# Nanobody design against PurS

The target was phosphoribosylformylglycinamidine synthase subunit PurS from Cyanobacteriota.

Target sequence: MKFKAQVYVTLRPSVLDPAGTAVQSAMKQMDYHVESVRIGKYVEVVLEAENEDQAKEQLDQVCDRLLANPVIENYCFELTNLALVEAI

Starting nanobody, numbered sequentially along the chain: EVQLVESGGGQVETGGSLRLSCQASGSTFYSYEMAWFRQRPGKEREFVATIRGYGSRITYGSSVKGRFTISRDNAKSTVYLQMNSLKPEDTAVYYCYAEWGYYESWGQGTQVTVSS

In silico complex, binder last:
Amino acid sequence: MKFKAQVYVTLRPSVLDPAGTAVQSAMKQMDYHVESVRIGKYVEVVLEAENEDQAKEQLDQVCDRLLANPVIENYCFELTNLALVEAI
Amino acid sequence: EVQLVESGGGQVETGGSLRLSCQASGSTFYSYEMAWFRQRPGKEREFVATIRGYGSRITYGSSVKGRFTISRDNAKSTVYLQMNSLKPEDTAVYYCYAEWGYYESWGQGTQVTVSS
Repeated sequence: MKFKAQVYVTLRPSVLDPAGTAVQSAMKQMDYHVESVRIGKYVEVVLEAENEDQAKEQLDQVCDRLLANPVIENYCFELTNLALVEAI
Repeated sequence: EVQLVESGGGQVETGGSLRLSCQASGSTFYSYEMAWFRQRPGKEREFVATIRGYGSRITYGSSVKGRFTISRDNAKSTVYLQMNSLKPEDTAVYYCYAEWGYYESWGQGTQVTVSS
């Protein structure tokens, strides 16, 4: 089965984000009422797996080993079964 | 928003065991990093254990390694902390913690008391 994963990789909440802070400051100077800004990476992965649980397990490993630096970054992801989308 | 509810705390004798549970809300629990922290009387909150969604990484604090075991059941959206060989210094409020991307959430805490 084919799956599409939407992966979000961000700095951990405790890690400073200078780029996000700079954007926040710029938005405040433009009179936007903003509480915080955090900047991260968005990664789309299309993969094949036997089932949804296998796909999730593979994504958890790939995110931990490759897509995120586990010291300073965290991740989450959402899966879509492309076979179901194509059938509709 | 992820909500976390701990249970299983209580009083136990030195050398005893307890199992803490933390029920999480949310549709993507399987991708969350789940953890336990504790706050001993008069101390700052300290790390106990963490587990990735499918166990790709499990880490323990040095004071609990070999005695505590973290696990999770993704079908039930639940994380566990099995505490064995408990000591009086393990007396603390234990907090469940979830981290997903930038966001984090804390439980309200459950008291564990280990008597001499």

All structures and outcomes here came from a structural model and remain predictions, untested by experiment.

## Mutant 1

Arg52→Gln in CDR2 was paired with Glu99→Trp in CDR3. Arg52 had hydrogen-bonded to target Asn74 and Tyr75, close to the like-charged Arg12. Glu99 had formed a salt bridge with that arginine, hydrogen-bonded to Asn74 and rested against Pro13.

The mutant scored far below the starting design. The model could not place it reliably, so the cause was uncertain, although tryptophan could not have preserved the salt bridge.

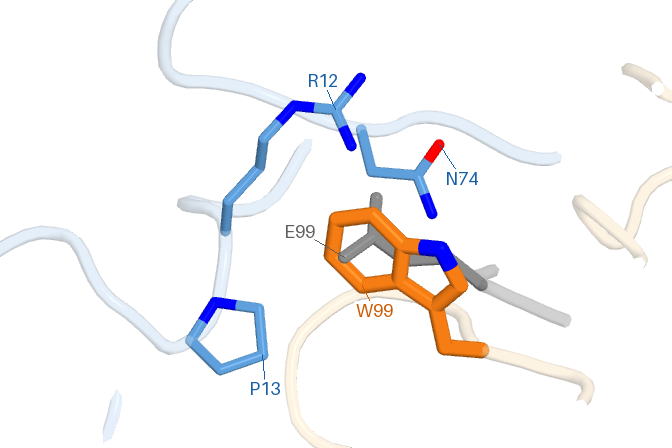
Glu99→Trp beside target Arg12, Pro13 and Asn74, with the old side chain in gray, the new one in orange and target residues in blue. Throughout, dashed lines are the polar contacts of just the one model drawn; the discussion ignores those that don't recur across predictions.

## Mutant 2

Ser31→Ala, Arg52→Asn and Glu99→Asp were made together. Ser31, in CDR1, had lain against the target strand at Cys76 and Phe77, while the other two had shared target Asn74.

Predicted affinity decreased, and no dependable binding pose emerged. Aspartate kept the negative charge but may have been too short to replace glutamate; the other substitutions could equally have been responsible.

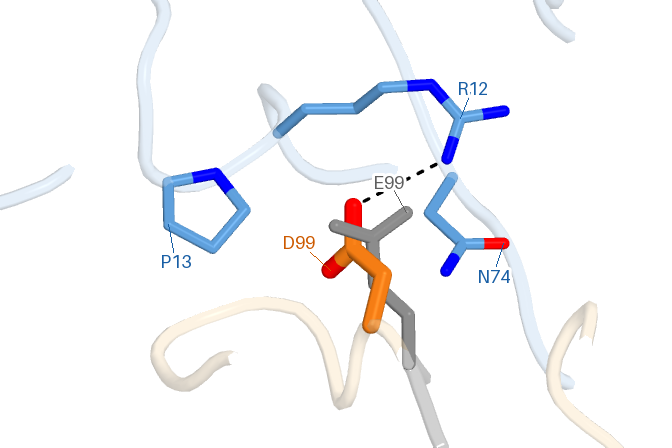
Glu99→Asp with target Arg12, Pro13 and Asn74.

## Mutant 3

Gly101→Leu and Tyr102→Phe altered neighbouring CDR3 residues. Both had made backbone hydrogen bonds to target Thr10, and the tyrosine had also packed against Thr10 and Arg38.

The mutant scored level with the starting design, which remained the working design. Leu101 touched target Tyr8, Thr10, Tyr75 and Cys76, and its backbone bond moved to Asn74. Phe102 kept the tyrosine's contacts, suggesting that the hydroxyl was dispensable. The extra packing brought no net gain.

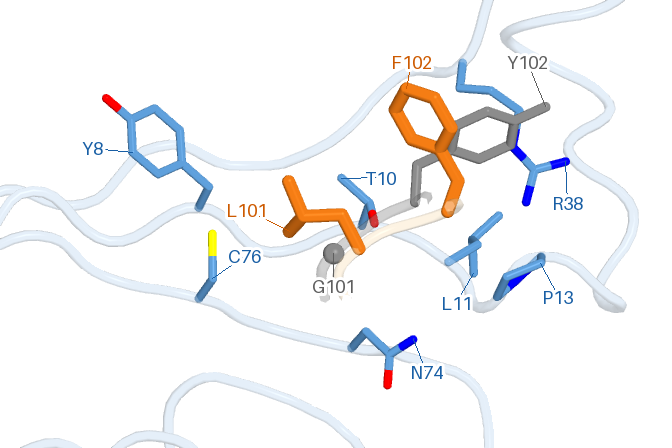
Gly101→Leu and Tyr102→Phe among target Tyr8, Thr10, Arg38, Asn74 and Cys76.

## Mutant 4

Arg52→Trp was tested alone, replacing the side chain that had bonded to target Asn74 and Tyr75 near Arg12.

The substitution was predicted to diminish binding, and the pose became uncertain. Removing the like charge was therefore not enough. The rigid indole may have fitted poorly where a flexible polar chain had been.

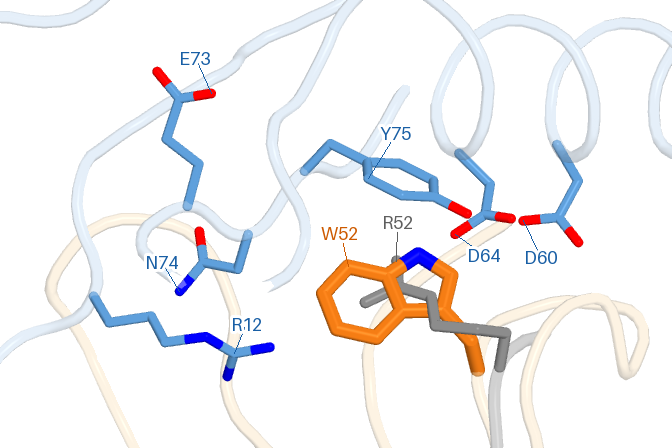
Arg52→Trp with target Arg12, Asp60, Asp64, Asn74 and Tyr75.

## Mutant 5

Glu99→Gln removed the charge that had paired with target Arg12 while keeping nearly the same shape.

Predicted affinity decreased. Gln99 still touched target Pro13 and hydrogen-bonded to Asn74, but lost Arg12 and its backbone bond to Asn74. Bonds from binder Arg52 to target Tyr75 and from binder Tyr102 to target Thr10 also disappeared. The salt bridge probably helped hold the surrounding interface in place.

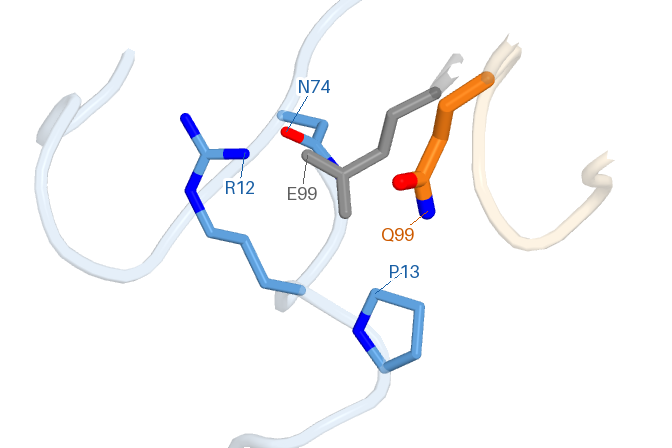
Glu99→Gln beside target Arg12, Pro13 and Asn74.

## Mutant 6

This mutant combined Tyr30→Arg, Arg52→Lys and Glu99→Thr. Tyr30, in CDR1, had packed against target Lys56 and Phe77; Arg52 and Glu99 had engaged the patch around target Arg12 and Asn74.

It scored below the working design. Arg30 shifted to target Glu78, and Lys52 formed a salt bridge with Asp64 while staying near Arg12. Thr99 retained only hydrogen bonding to Asn74. The new ion pair may not have compensated for the one lost at position 99, although no substitution was isolated.

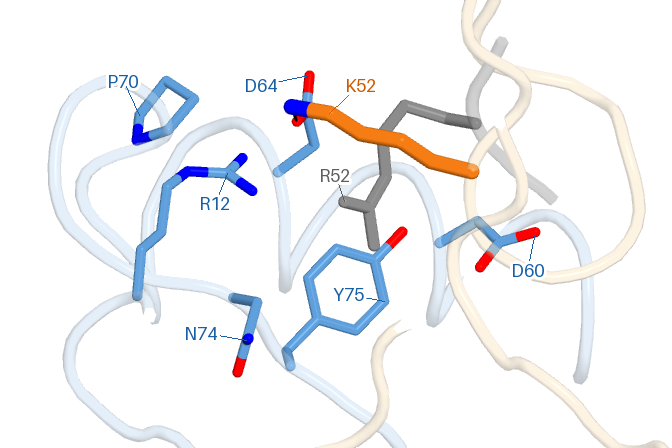
Arg52→Lys with target Arg12, Asp60, Asp64, Asn74 and Tyr75.

## Mutant 7

Arg52→Thr was combined with Tyr102→Phe. The arginine had bonded to target Asn74 and Tyr75, and the tyrosine had contacted Thr10 and Arg38.

The pair was predicted to boost binding, and this mutant became the working design. Thr52 hydrogen-bonded to Asp60 on the target helix, as did the backbones of binder Gly53 and Gly55. Phe102 kept only its contact with target Arg38. A short hydroxyl side chain plausibly let CDR2 settle around Asp60, though neither substitution was tested alone. Charge relief was an incomplete explanation, since binder Arg57 now lay near target Arg12.

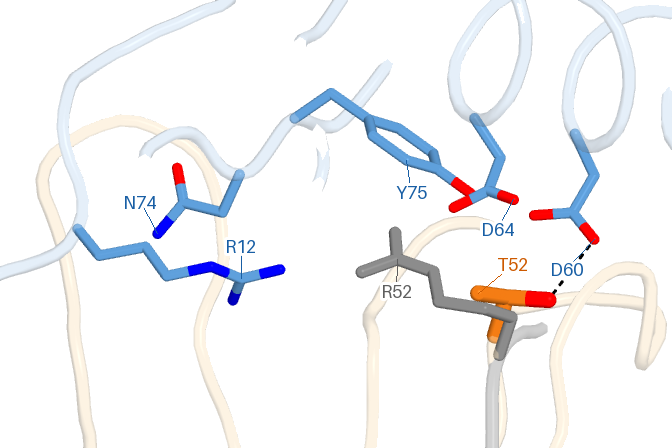
Arg52→Thr with target Arg12, Asp60, Asp64, Asn74 and Tyr75.

## Mutant 8

Ser31→Val was paired with Glu104→Met in CDR3. In the working design, Ser31 had touched target Cys76 and hydrogen-bonded to the backbone of Phe77, while Glu104 had rested on Pro13.

Predicted affinity decreased. The new residues kept the contacts with Cys76 and Pro13, but valine had no hydroxyl for the Phe77 bond, and binder Gly53 lost its bond to target Asp60. These polar losses may have contributed.

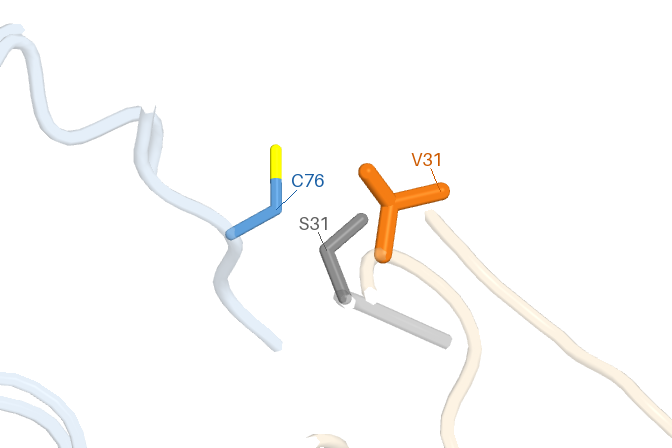
Ser31→Val beside target Cys76, with the old binder laid onto the new pose.

## Mutant 9

Ser56→Gln lengthened a CDR2 residue that had hydrogen-bonded to target Asp60 through both backbone and side chain and had touched Gln61.

The mutant scored above the working design and replaced it. Gln56 retained only the packing against target Gln61, and binder Gly55 lost its bond to Asp60. The contacts did not explain the gain.

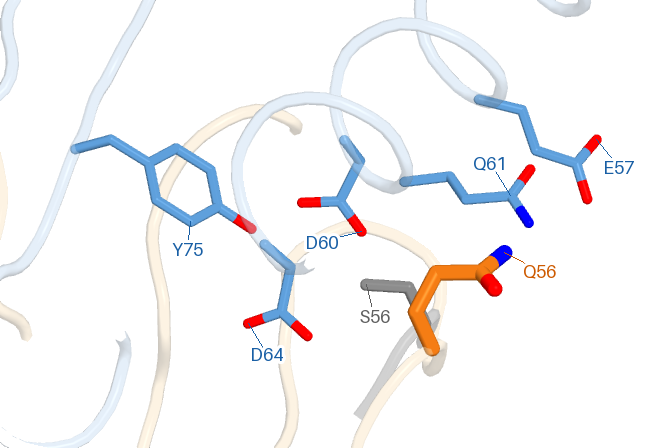
Ser56→Gln with target Glu57, Asp60, Gln61, Asp64 and Tyr75.

## Mutant 10

Ser31→Arg replaced the small residue that had packed against target Cys76 and Phe77 and bonded to the latter's backbone.

Predicted affinity decreased sharply, and the model found no reliable pose. A long, charged side chain was probably hard to accommodate so close to the target strand.

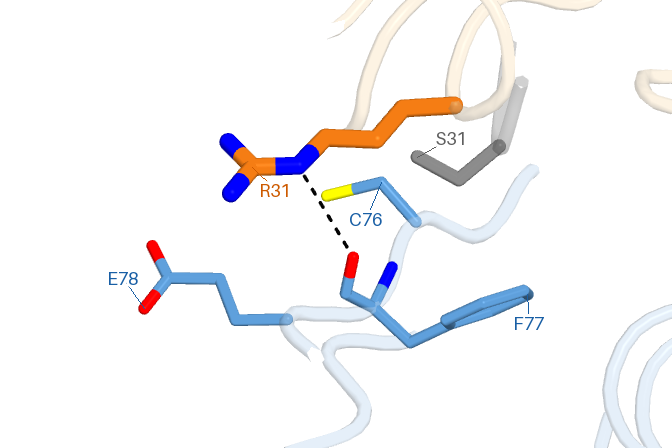
Ser31→Arg beside target Cys76, Phe77 and Glu78.

## Mutant 11

Ser31→Pro, Gly53→Ser and Trp100→Tyr altered all three CDRs. Ser31 had contacted target Cys76 and Phe77, Gly53 had made a backbone bond to Asp60, and Trp100 had leaned on Cys76.

The mutant scored far below the working design and could not be positioned with confidence. Proline removed a hydroxyl and constrained the backbone, which may have disturbed CDR1, but its effect could not be separated from the others.

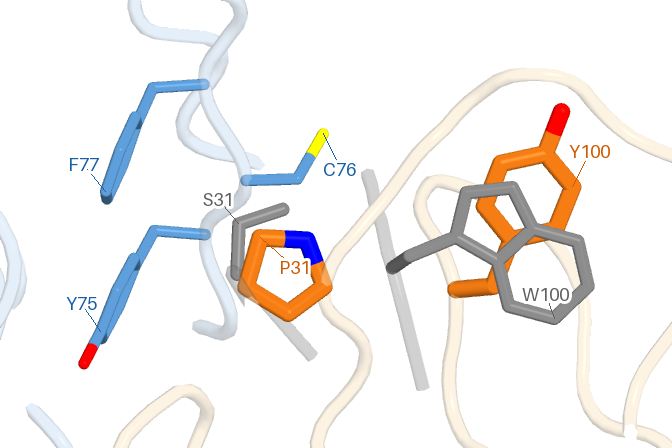
Ser31→Pro and Trp100→Tyr with target Tyr75, Cys76 and Phe77.

## Mutant 12

Gly53→Leu and Trp100→Val were combined with the reversion Gln56→Ser. Gly53 had bonded to target Asp60 through its backbone, Trp100 had packed against Cys76, and Gln56 had touched Gln61.

The combination was predicted to boost binding greatly and became the working design. Leu53 kept the backbone bond and added packing against target Tyr75 and Phe77. Ser56 regained a backbone bond to Asp60, while Val100 only grazed Cys76.

CDR1 also rearranged: Phe29 gained contacts with target Tyr8, Cys76 and Glu78, while Tyr30 left Lys56 and Phe77, and Ser31 lost its hydrogen bond. Leucine probably covered a hydrophobic patch, and removing tryptophan may have made room for Phe29, but the individual contributions were unresolved.

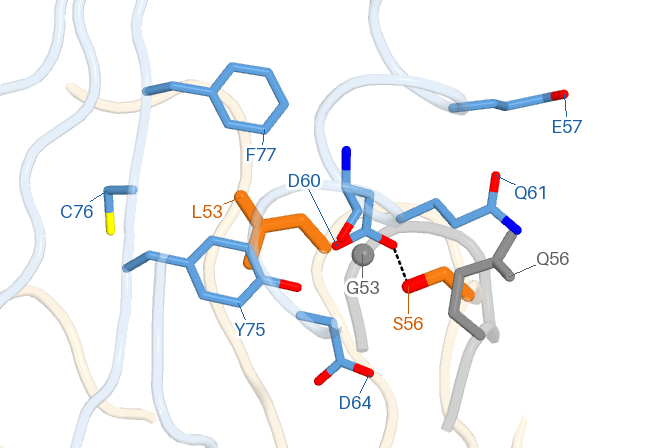
Gln56→Ser and Gly53→Leu with target Asp60, Gln61, Tyr75 and Phe77.

## Mutant 13

Phe29→Ile, Ser56→Met and Arg57→Lys were introduced together. Phe29 had covered target Tyr8, Cys76, Phe77 and Glu78. Ser56 had contacted Asp60 and Gln61, and Arg57 had formed a salt bridge with Asp64.

Predicted affinity decreased steeply, with no trustworthy pose. The substitutions may have disturbed the strand and helix contacts at once, even though lysine preserved the positive charge.

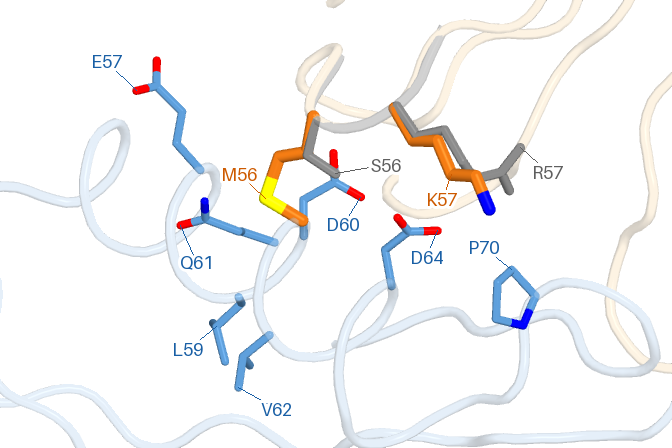
Ser56→Met and Arg57→Lys near target Asp60, Gln61 and Asp64, with the mutant laid onto the earlier design's pose.

## Mutant 14

Ser31→Ile was paired with Leu53→Asn. Ser31 had by now only brushed target Cys76, whereas Leu53 had packed against Tyr75 and Phe77 and bonded to Asp60 through its backbone.

This mutant scored below the working design. Ile31 remained marginal. Asn53 kept the Asp60 bond and added one to the backbone of target Tyr75, but lost Phe77. Binder Tyr30 replaced Phe29 at target Tyr8 and Cys76. The new polar bond may have been a poor exchange for hydrophobic packing, although Ile31 could also have shifted CDR1.

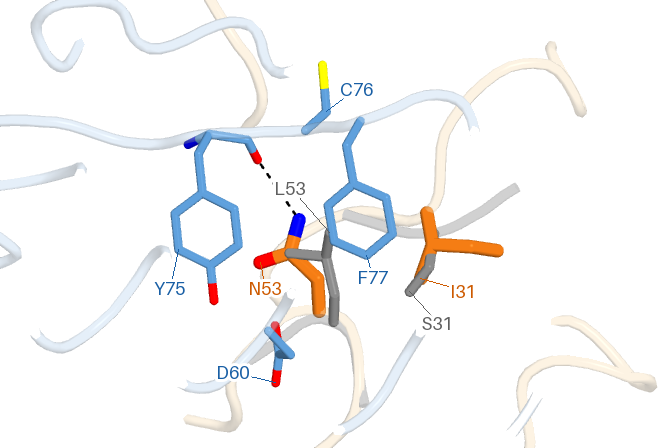
Leu53→Asn and Ser31→Ile with target Asp60, Tyr75, Cys76 and Phe77.

## Mutant 15

Glu33→Gln neutralized a CDR1 residue that had formed a salt bridge with target Arg12.

The substitution was predicted to diminish binding severely. Gln33 still hydrogen-bonded to Arg12, but binder Phe29 lost target Tyr8, Cys76 and Glu78. Because the shape changed so little, the charge itself probably mattered, perhaps also by anchoring CDR1.

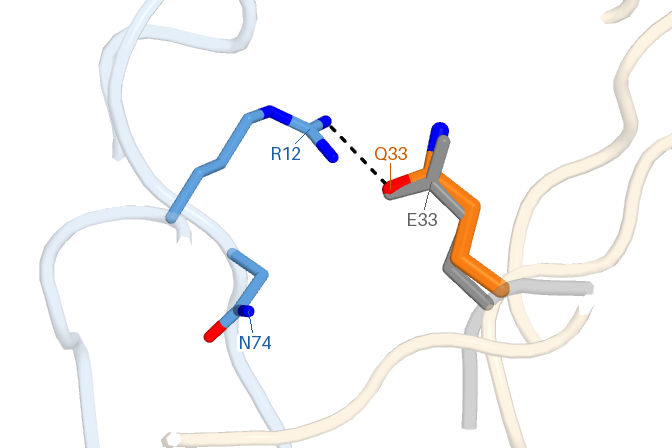
Glu33→Gln beside target Arg12 and Asn74.

## Mutant 16

Phe29→Thr removed the ring that had lain across target Tyr8, Cys76, Phe77 and Glu78.

Predicted affinity decreased. Thr29 made no lasting contact with the target, and binder Tyr30 moved against Cys76. Threonine was probably too small to cover the strand surface as the broad, flat ring had.

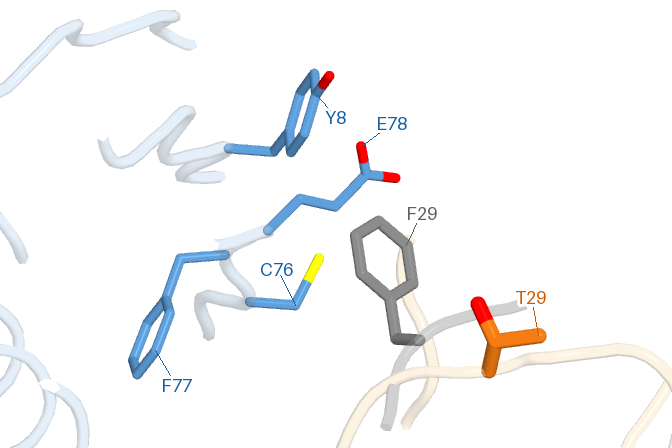
Phe29→Thr with target Tyr8, Cys76, Phe77 and Glu78.

## Mutant 17

Gly55→Asn added a side chain to a CDR2 residue whose backbone had hydrogen-bonded to target Asp60.

The mutant scored below the working design. Asn55 kept that bond, but binder Phe29 lost target Tyr8 and Glu78, the latter now touched by binder Tyr30. Glycine may have suited the loop's conformation better, though the local contacts did not explain the loss.

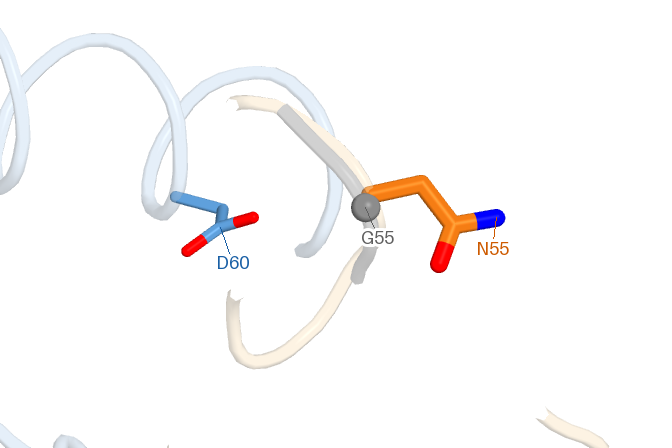
Gly55→Asn beside target Asp60.

## Final design

Mutant 12 was the best design overall. It scored far above the starting nanobody and had a confidently modelled interface. It carried Arg52→Thr, Gly53→Leu, Trp100→Val and Tyr102→Phe, with position 56 back to serine.

Final sequence: EVQLVESGGGQVETGGSLRLSCQASGSTFYSYEMAWFRQRPGKEREFVATITLYGSRITYGSSVKGRFTISRDNAKSTVYLQMNSLKPEDTAVYYCYAEVGFYESWGQGTQVTVSS

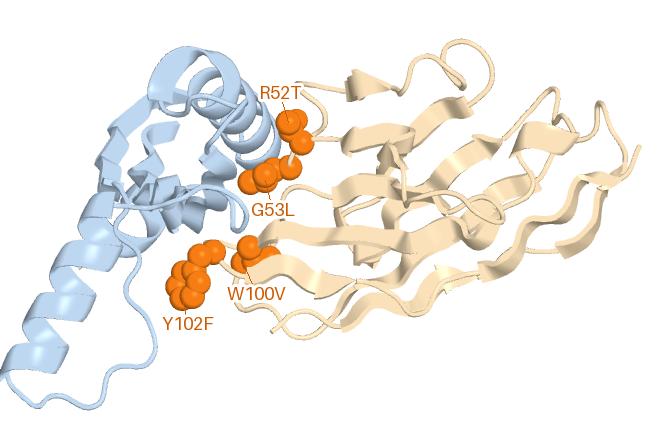
The whole final complex, with the target in pale blue, the binder in pale orange and side chains that differ from the start as orange spheres.

## What the predictions favored

The predictions favored glutamates at binder positions 33 and 99, both paired with target Arg12. Glutamine at either position decreased predicted affinity, especially at 33.

On the target strands, they favored hydrophobic cover: an aromatic ring at binder position 29 over Tyr8 and Cys76 to Glu78, and leucine at 53 against Tyr75 and Phe77. Leu53 arrived with the smaller Val100, so its benefit was not established separately. In CDR3, the Gly101 backbone bonded to target Thr10 and Asn74, and Phe102 rested on Arg38.

On the target helix, the favored arrangement surrounded Asp60 with hydrogen bonds from binder Thr52 and the backbone of residues 53 to 56, keeping glycine at 55. Binder Tyr54 packed against the helix and target Phe77, and binder Arg57 paired with target Asp64. Position 56 accepted serine or glutamine in different backgrounds.

The clearest things to avoid, according to the predictions, were neutralizing either key glutamate, shrinking Phe29 to threonine, and placing arginine at 31, tryptophan at 52 or asparagine at 55.